# Nanobody mutations against a CsgH-like protein

The target was a CsgH-like domain-containing protein from Noviherbaspirillum.

Target sequence: MVADADLQVWLDSTPGGGQMVMVPYVKSVNDVRLGFRMDVLQQAGAGTSRISQQGQITALAARPTRLGQVTVSVQPDANCKVELTLKRDGQGESTYRFDCTGKPAPVT

Starting nanobody, numbered sequentially along the chain: QVQLQESGGGLVQPGGSLRLSCAASGDVRSILLIGWYRQSPGKQRELVATIFPSGRTDHVYSVKGRFTISRENAKNAWYLQMNSLKPEDTGVYYCHAELQSYGESWGQGTQVTVSS

Predicted complex (target, then binder):
Amino acid sequence: MVADADLQVWLDSTPGGGQMVMVPYVKSVNDVRLGFRMDVLQQAGAGTSRISQQGQITALAARPTRLGQVTVSVQPDANCKVELTLKRDGQGESTYRFDCTGKPAPVT
Amino acid sequence: QVQLQESGGGLVQPGGSLRLSCAASGDVRSILLIGWYRQSPGKQRELVATIFPSGRTDHVYSVKGRFTISRENAKNAWYLQMNSLKPEDTGVYYCHAELQSYGESWGQGTQVTVSS
């Protein structure tokens, strides 16, 4: 509960050149070290593609901090979703879901 | 390299308004996001507002509802509209760019003084 209340997470999506550039950000109340995993799923017709990126960063208090970057090709009629998982040392994982335009999706 | 130039600072009465401008030149396509920071006398430089590539904005609580960050893509310019100014808003305001390469660029700063 405290972990989710201490973090603000969003996905910044920018179309360009037939591609979508997606950059997740976190803003924390306190300095915090985070592990992250970003999964991008595209489903078009019968096909599905999945792109994953992961790493670790230190987020400084109150400063928006970049959590990697994924670029995908824009596909007509594709259902495109992003799942971002964050883990702090000694705490469980938090999962955030977005469509690829950055709109939040229901989680639970 | 990216060069940033601020303008629009000055002396203003409490309750007044100012609009700061930040013009970018050089490799402007490398700019990922722009933030405004301020530094009051005797204090560390603090973030005031950020605008992201998507156009999303974020403002710190102390200025929310009073300050608005915006951009004009055609001019490679960003603005900070400051309304309902208070003496505690006094300081040097800096434009800051975070670059795609994880580098950054800072402007020289513009003085804002809020005093009767």

All structures and binding outcomes here were computed, and none was checked by experiment.

## Trial 1: p.Ile34Asn

What p.Ile34Asn did, basically, was boost predicted binding over the starting design. Neither isoleucine nor the polar asparagine made steady contact with the target from this CDR1 position, so the contacts did not explain the gain. The variant became the reference, the best design so far.

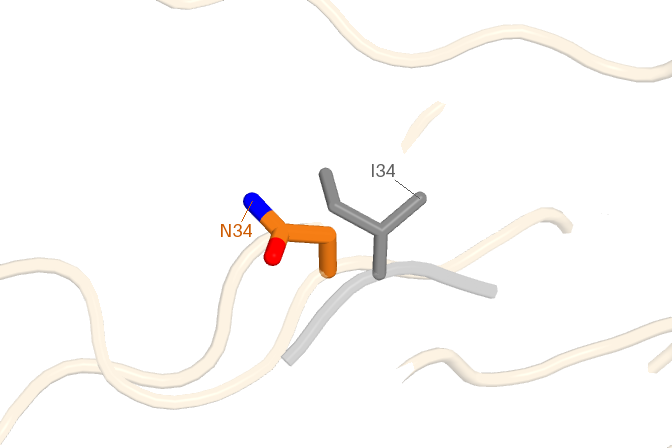
The p.Ile34Asn site, with no target residue near enough to draw; close-ups show old side chains in gray, new ones in orange and target residues in blue. Only one of the repeated predictions is pictured each time, with dashes for its possible hydrogen bonds; the description keeps to bonds found in a majority of the models.

## Trial 2: p.Glu98Trp and p.Tyr102Asn

By the model's reckoning, the p.Glu98Trp and p.Tyr102Asn variant was a far weaker binder than the reference. In CDR3, Glu98 had formed a salt bridge with target Arg66, while Tyr102 lay against that same arginine. The variant could not be placed reliably, so its contacts were unknown. Removing both an acid and a ring from around Arg66 plausibly hurt, and the pair was dropped.

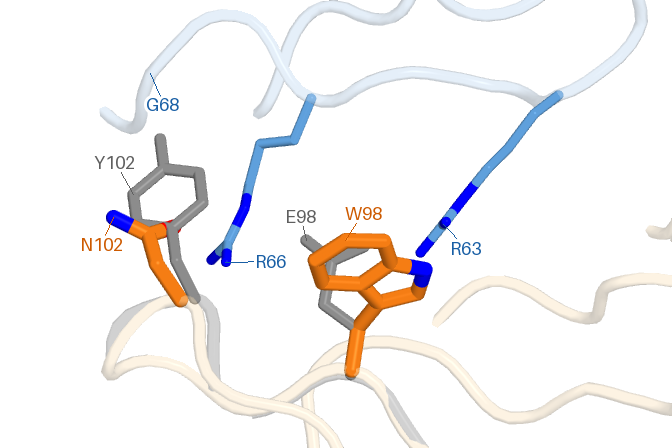
The p.Glu98Trp and p.Tyr102Asn variant laid onto the earlier pose, near target Arg63, Arg66 and Gly68.

## Trial 3: p.Tyr102Thr

Given p.Tyr102Thr alone, the model expected diminished binding. The short threonine made no steady target contact where tyrosine had rested against target Arg66. Binder Gln100 gained a backbone hydrogen bond to Arg66, but Leu99 lost its own and the Glu98 salt bridge disappeared. I inferred that tyrosine helped hold this cluster together. The reference stood.

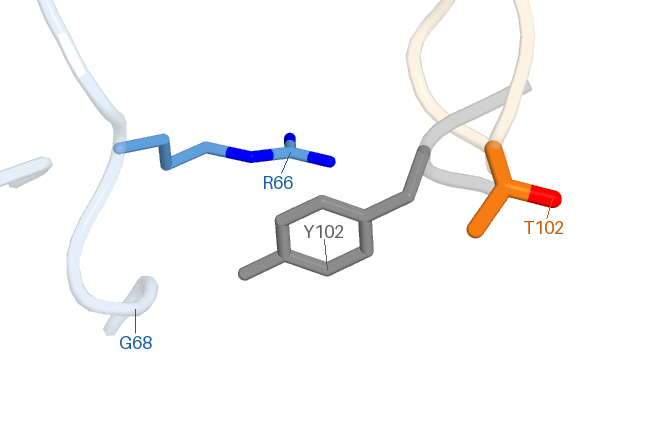
The p.Tyr102Thr site with target Arg66 and Gly68.

## Trial 4: p.Pro53Gly and p.Gln100Phe

For the p.Pro53Gly and p.Gln100Phe variant, predicted affinity improved. In CDR2, Pro53 had only grazed target Asp12, Thr14 and Tyr25. Glycine, which has the backbone NH that proline lacks, made a backbone hydrogen bond to Asp12, and neighboring Ser54 gained one to Thr14.

In CDR3, Gln100 had brushed target Arg66 and Gln69, whereas Phe100 leaned on Gln69 and hydrogen-bonded to Arg66 through the backbone. Either mutation could have driven the gain, and both entered the reference.

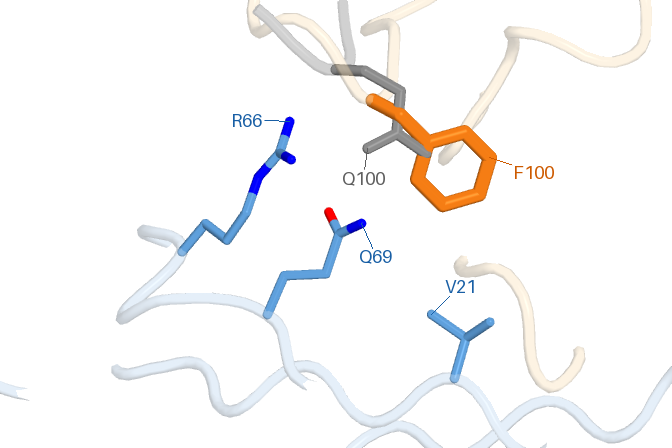
The p.Gln100Phe site with target Val21, Arg66 and Gln69.

## Trial 5: p.His59Tyr and p.Tyr102Asp

With p.His59Tyr and p.Tyr102Asp applied, the modeled interaction weakened sharply. CDR2 position 59 hardly reached target Lys27 with either side chain. Asp102 replaced tyrosine's packing with a salt bridge to target Arg66, while binder Ser54 lost its bond to Thr14. The new charge pair evidently could not rescue this combination, and neither mutation was kept.

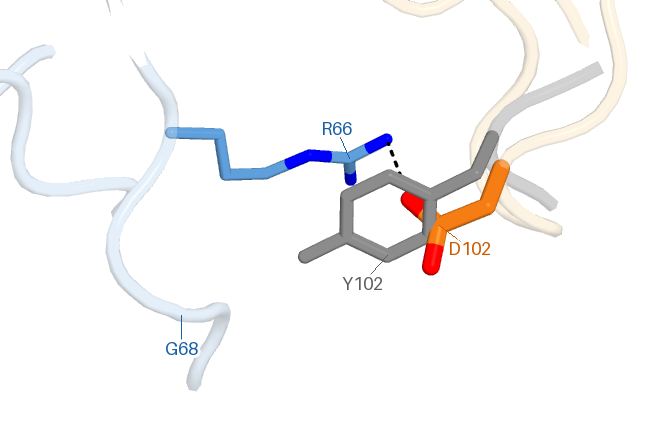
The p.Tyr102Asp site with target Arg66 and Gly68.

## Trial 6: p.Gly53Ala and p.Asp58Tyr

The way I read the prediction, p.Gly53Ala with p.Asp58Tyr was a large loss for binding. Ala53 preserved the backbone bond to target Asp12. In the same loop, Tyr58 still sat against target Lys27 and Pro64 and added a hydrogen bond to the Ala62 backbone, but gave up aspartate's salt bridge with Lys27. That bridge was my suspect, although this trial could not separate the mutations. Both were discarded.

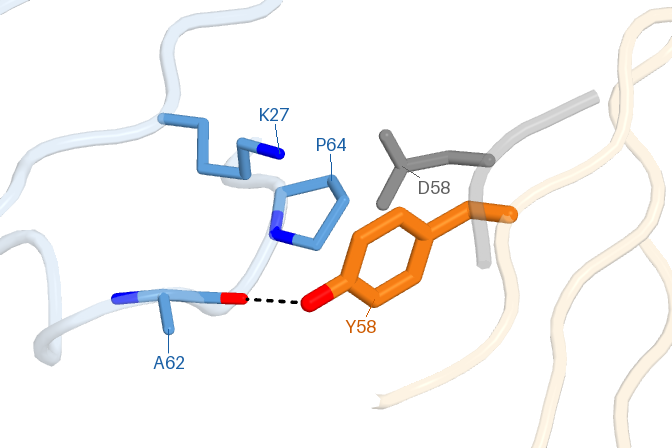
The p.Asp58Tyr site with target Lys27, Ala62 and Pro64.

## Trial 7: p.Asp58Asn

What p.Asp58Asn did was reduce predicted binding. Asparagine is about the size of aspartate but neutral. It stayed against target Pro64 and hydrogen-bonded to Lys27 in place of the salt bridge, which suggested that the negative charge itself mattered. Asp58 remained in the reference.

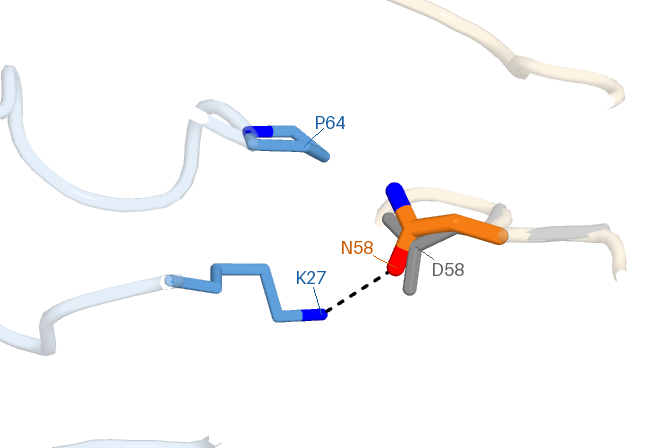
The p.Asp58Asn site with target Lys27 and Pro64.

## Trial 8: p.Asp58Tyr

By the model's reckoning, p.Asp58Tyr alone made a much weaker binder than the reference. Again, tyrosine touched target Lys27 and Pro64 and bonded to the Ala62 backbone without replacing the salt bridge. This mutation was thus enough for a large loss without p.Gly53Ala. Lost charge fitted both substitutions at position 58, and bulk perhaps added to tyrosine's penalty. It was not kept.

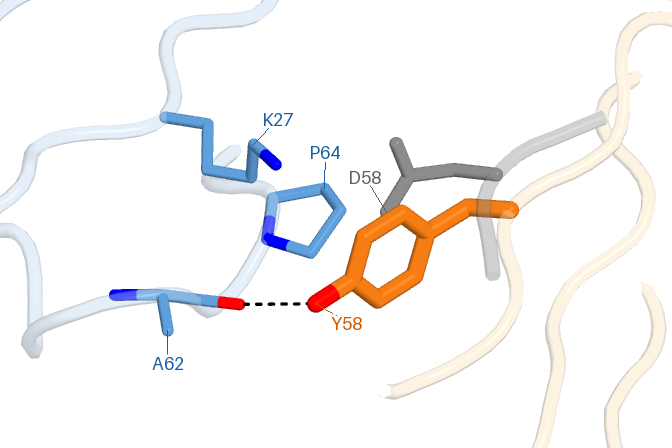
The single p.Asp58Tyr mutation with target Lys27, Ala62 and Pro64.

## Trial 9: p.Phe52Val and p.Tyr102Gln

Given p.Phe52Val and p.Tyr102Gln, the model expected greatly diminished binding. In CDR2, Phe52 had spanned target Trp10, Asp12, Tyr25 and Pro64, while the smaller valine reached only Asp12 and Tyr25. Binder Thr50 picked up contact with Pro64, Ser54 lost its bond to Thr14, and Gln102 still lay along Arg66. Poorer coverage of the target's ring-rich patch was a plausible cause, though the binder had lost two aromatics at once. The reference stood.

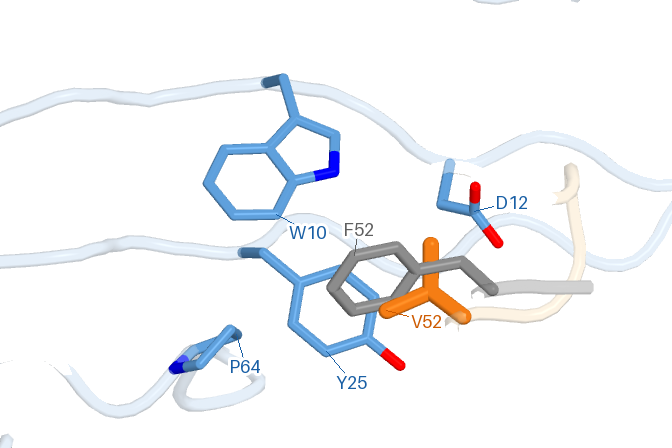
The p.Phe52Val site with target Trp10, Asp12, Tyr25 and Pro64.

## Trial 10: p.Arg56Ile and p.Phe100Thr

For the p.Arg56Ile and p.Phe100Thr variant, predicted affinity declined steeply. Arg56 in CDR2 had rested against target Trp10, whereas isoleucine merely skimmed Asp12. Thr100 scarcely met target Arg66, losing both the backbone bond to it and phenylalanine's contact with Gln69. With two loops losing contact, I could not divide the blame. Both mutations were dropped.

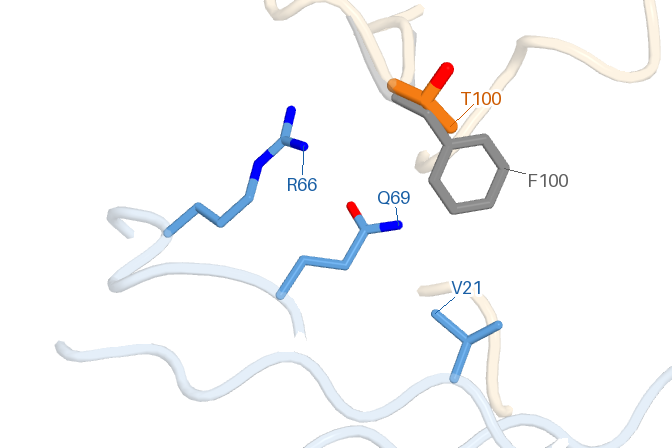
The p.Phe100Thr site with target Val21, Arg66 and Gln69.

## Trial 11: p.Leu32Met and p.Leu99Asp

When p.Leu32Met and p.Leu99Asp were applied, the computed interaction became far weaker. In CDR1, Met32 kept leucine's contact with target Arg66 and also reached Val23. In CDR3, Asp99 had no steady target contact, and Arg66 lost its backbone bonds from positions 99 and 100 along with the Tyr102 packing. This looked like a disturbed CDR3, although neither mutation was tested alone. The reference was unchanged.

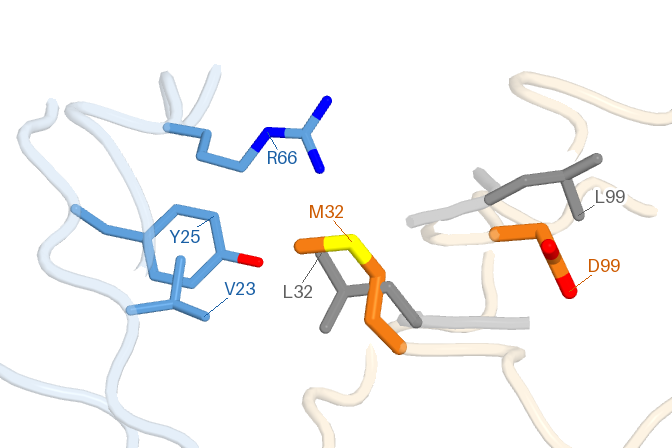
The p.Leu32Met and p.Leu99Asp sites with target Val23, Tyr25 and Arg66.

## Trial 12: p.Arg56Tyr and p.Glu98Gln

As I read the model, p.Arg56Tyr with p.Glu98Gln was a major loss for binding. Tyr56 maintained contact with target Trp10 and added Met1, while Gln98 turned the salt bridge with target Arg66 into a hydrogen bond. Both positions still touched the target but had lost their charges, hinting that contact alone was insufficient. Neither mutation was carried forward.

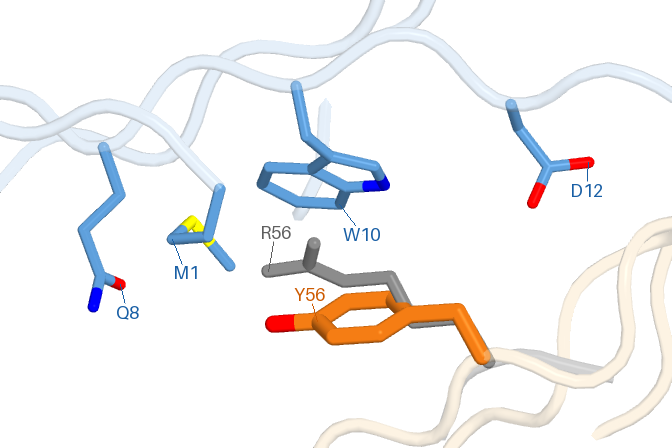
The p.Arg56Tyr site with target Met1, Gln8, Trp10 and Asp12.

## Trial 13: p.Arg56Asp

What p.Arg56Asp did, basically, was cut predicted binding severely. Where arginine had lain against target Trp10, aspartate put a negative charge near target Asp12. The pose shifted, and binder Asp58 no longer nestled against Lys27. Repulsion probably contributed, but every replacement at position 56 had also removed a cation suited to an aromatic ring with an acid nearby. Arg56 stayed.

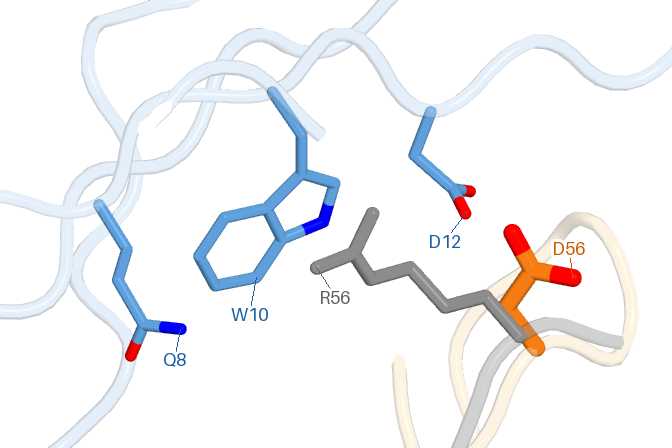
The p.Arg56Asp site with target Gln8, Trp10 and Asp12.

## Trial 14: p.Phe52Leu and p.Tyr102Phe

By the model's reckoning, the p.Phe52Leu and p.Tyr102Phe variant was a far weaker binder than the reference. These conservative swaps removed the ring facing target Trp10, Asp12, Tyr25 and Pro64, and the hydroxyl of the tyrosine beside target Arg66. No trustworthy pose emerged, so contacts could not say which mattered more. Both were set aside.

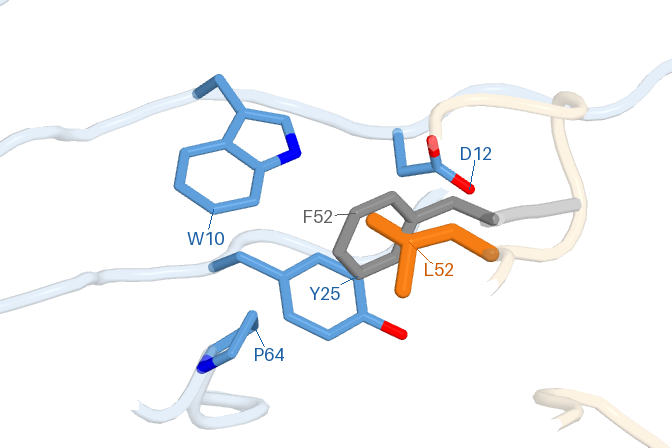
The p.Phe52Leu site with target Trp10, Asp12, Tyr25 and Pro64.

## Trial 15: p.Gly53Arg

Given p.Gly53Arg, the model expected improved binding. Arginine retained the backbone bond to target Asp12, added a hydrogen bond to Thr14, and lay across Thr14 and Val21. Its long, polar-tipped side chain apparently used surface that glycine could not reach, outweighing the loss of binder Ser54's bond to Thr14 and Phe100's contact with Gln69. This became the reference.

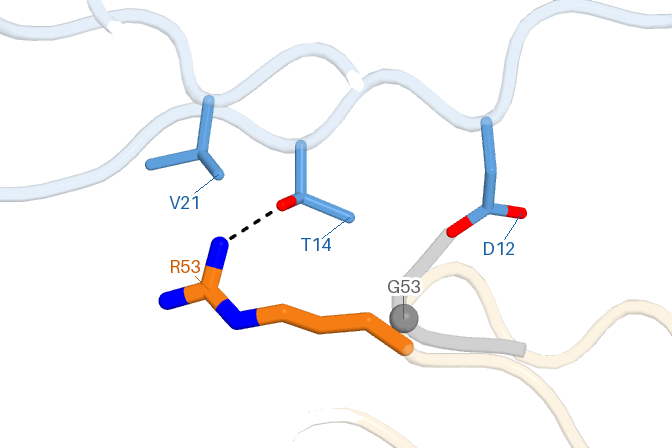
The p.Gly53Arg site with target Asp12, Thr14 and Val21.

## Trial 16: p.Glu98Asp and p.Tyr102Val

For the p.Glu98Asp and p.Tyr102Val variant, predicted affinity fell a long way. The shorter Asp98 still formed a salt bridge with target Arg66, but Val102 made no steady target contact. Binder Leu99 and Phe100 both lost their backbone bonds to Arg66, though Phe100 regained Gln69. The pattern recalled p.Tyr102Thr, but the shortened acid may also have contributed. The reference stood.

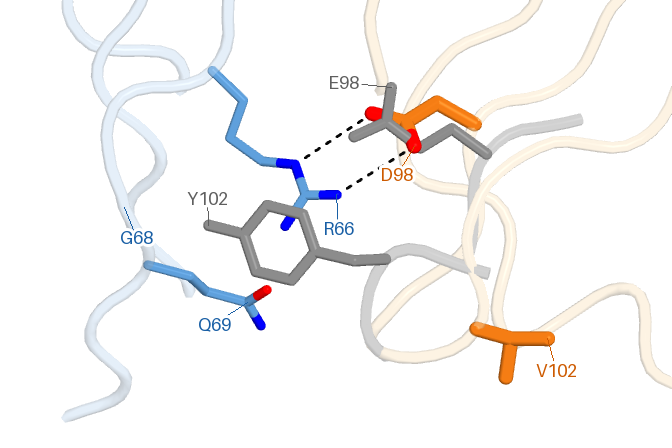
The p.Glu98Asp and p.Tyr102Val sites with target Arg66, Gly68 and Gln69.

## What the predictions favored

The best design came from trial 15 and was predicted to bind far better than the start, with a confidently modeled interface. It carried p.Ile34Asn, p.Pro53Arg (by way of glycine) and p.Gln100Phe.

Final sequence: QVQLQESGGGLVQPGGSLRLSCAASGDVRSILLNGWYRQSPGKQRELVATIFRSGRTDHVYSVKGRFTISRENAKNAWYLQMNSLKPEDTGVYYCHAELFSYGESWGQGTQVTVSS

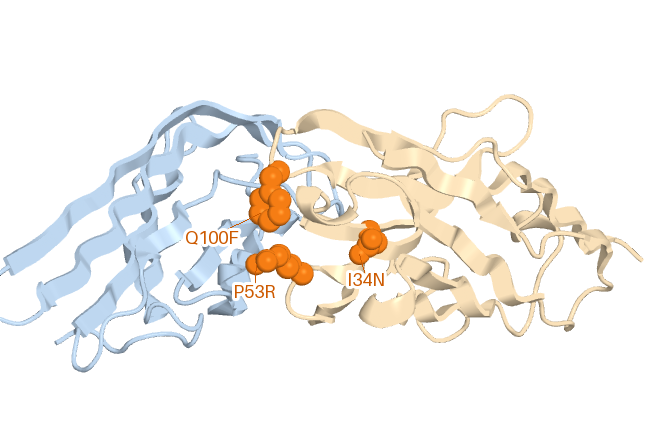
The final complex, with the target in pale blue, the binder in pale orange and side chains that differ from the start as orange spheres.

Along the target's strands, the predictions favored a CDR2 with aromatic Phe52 against Trp10 and Tyr25, reaching also to loop residue Pro64, plus cationic Arg56 beside Trp10 and acidic Asp58 opposite Lys27. Binder Arg53 and Ser54 hydrogen-bonded to target Asp12, with the long arginine extending to Thr14 and Val21. Binder Leu33 added hydrophobic contact with Tyr25, while the preference for Asn34 remained unexplained.

In the target's loop, Arg66 was the hub. The favored binder offered it an acid at Glu98, packing from Leu32 and Tyr102, and backbone hydrogen bonds from Leu99 and Phe100, with Phe100 also touching target Val21.

The clearest things to avoid, from single mutations, were neutralizing Asp58, placing an acid at position 56 and shrinking Tyr102 to threonine. Replacements of Phe52, Glu98 and Leu99 fared badly only in pairs, so those warnings were less certain. In these models, an extra contact generally did not make up for losing a charged partner or loosening the hold on target Arg66.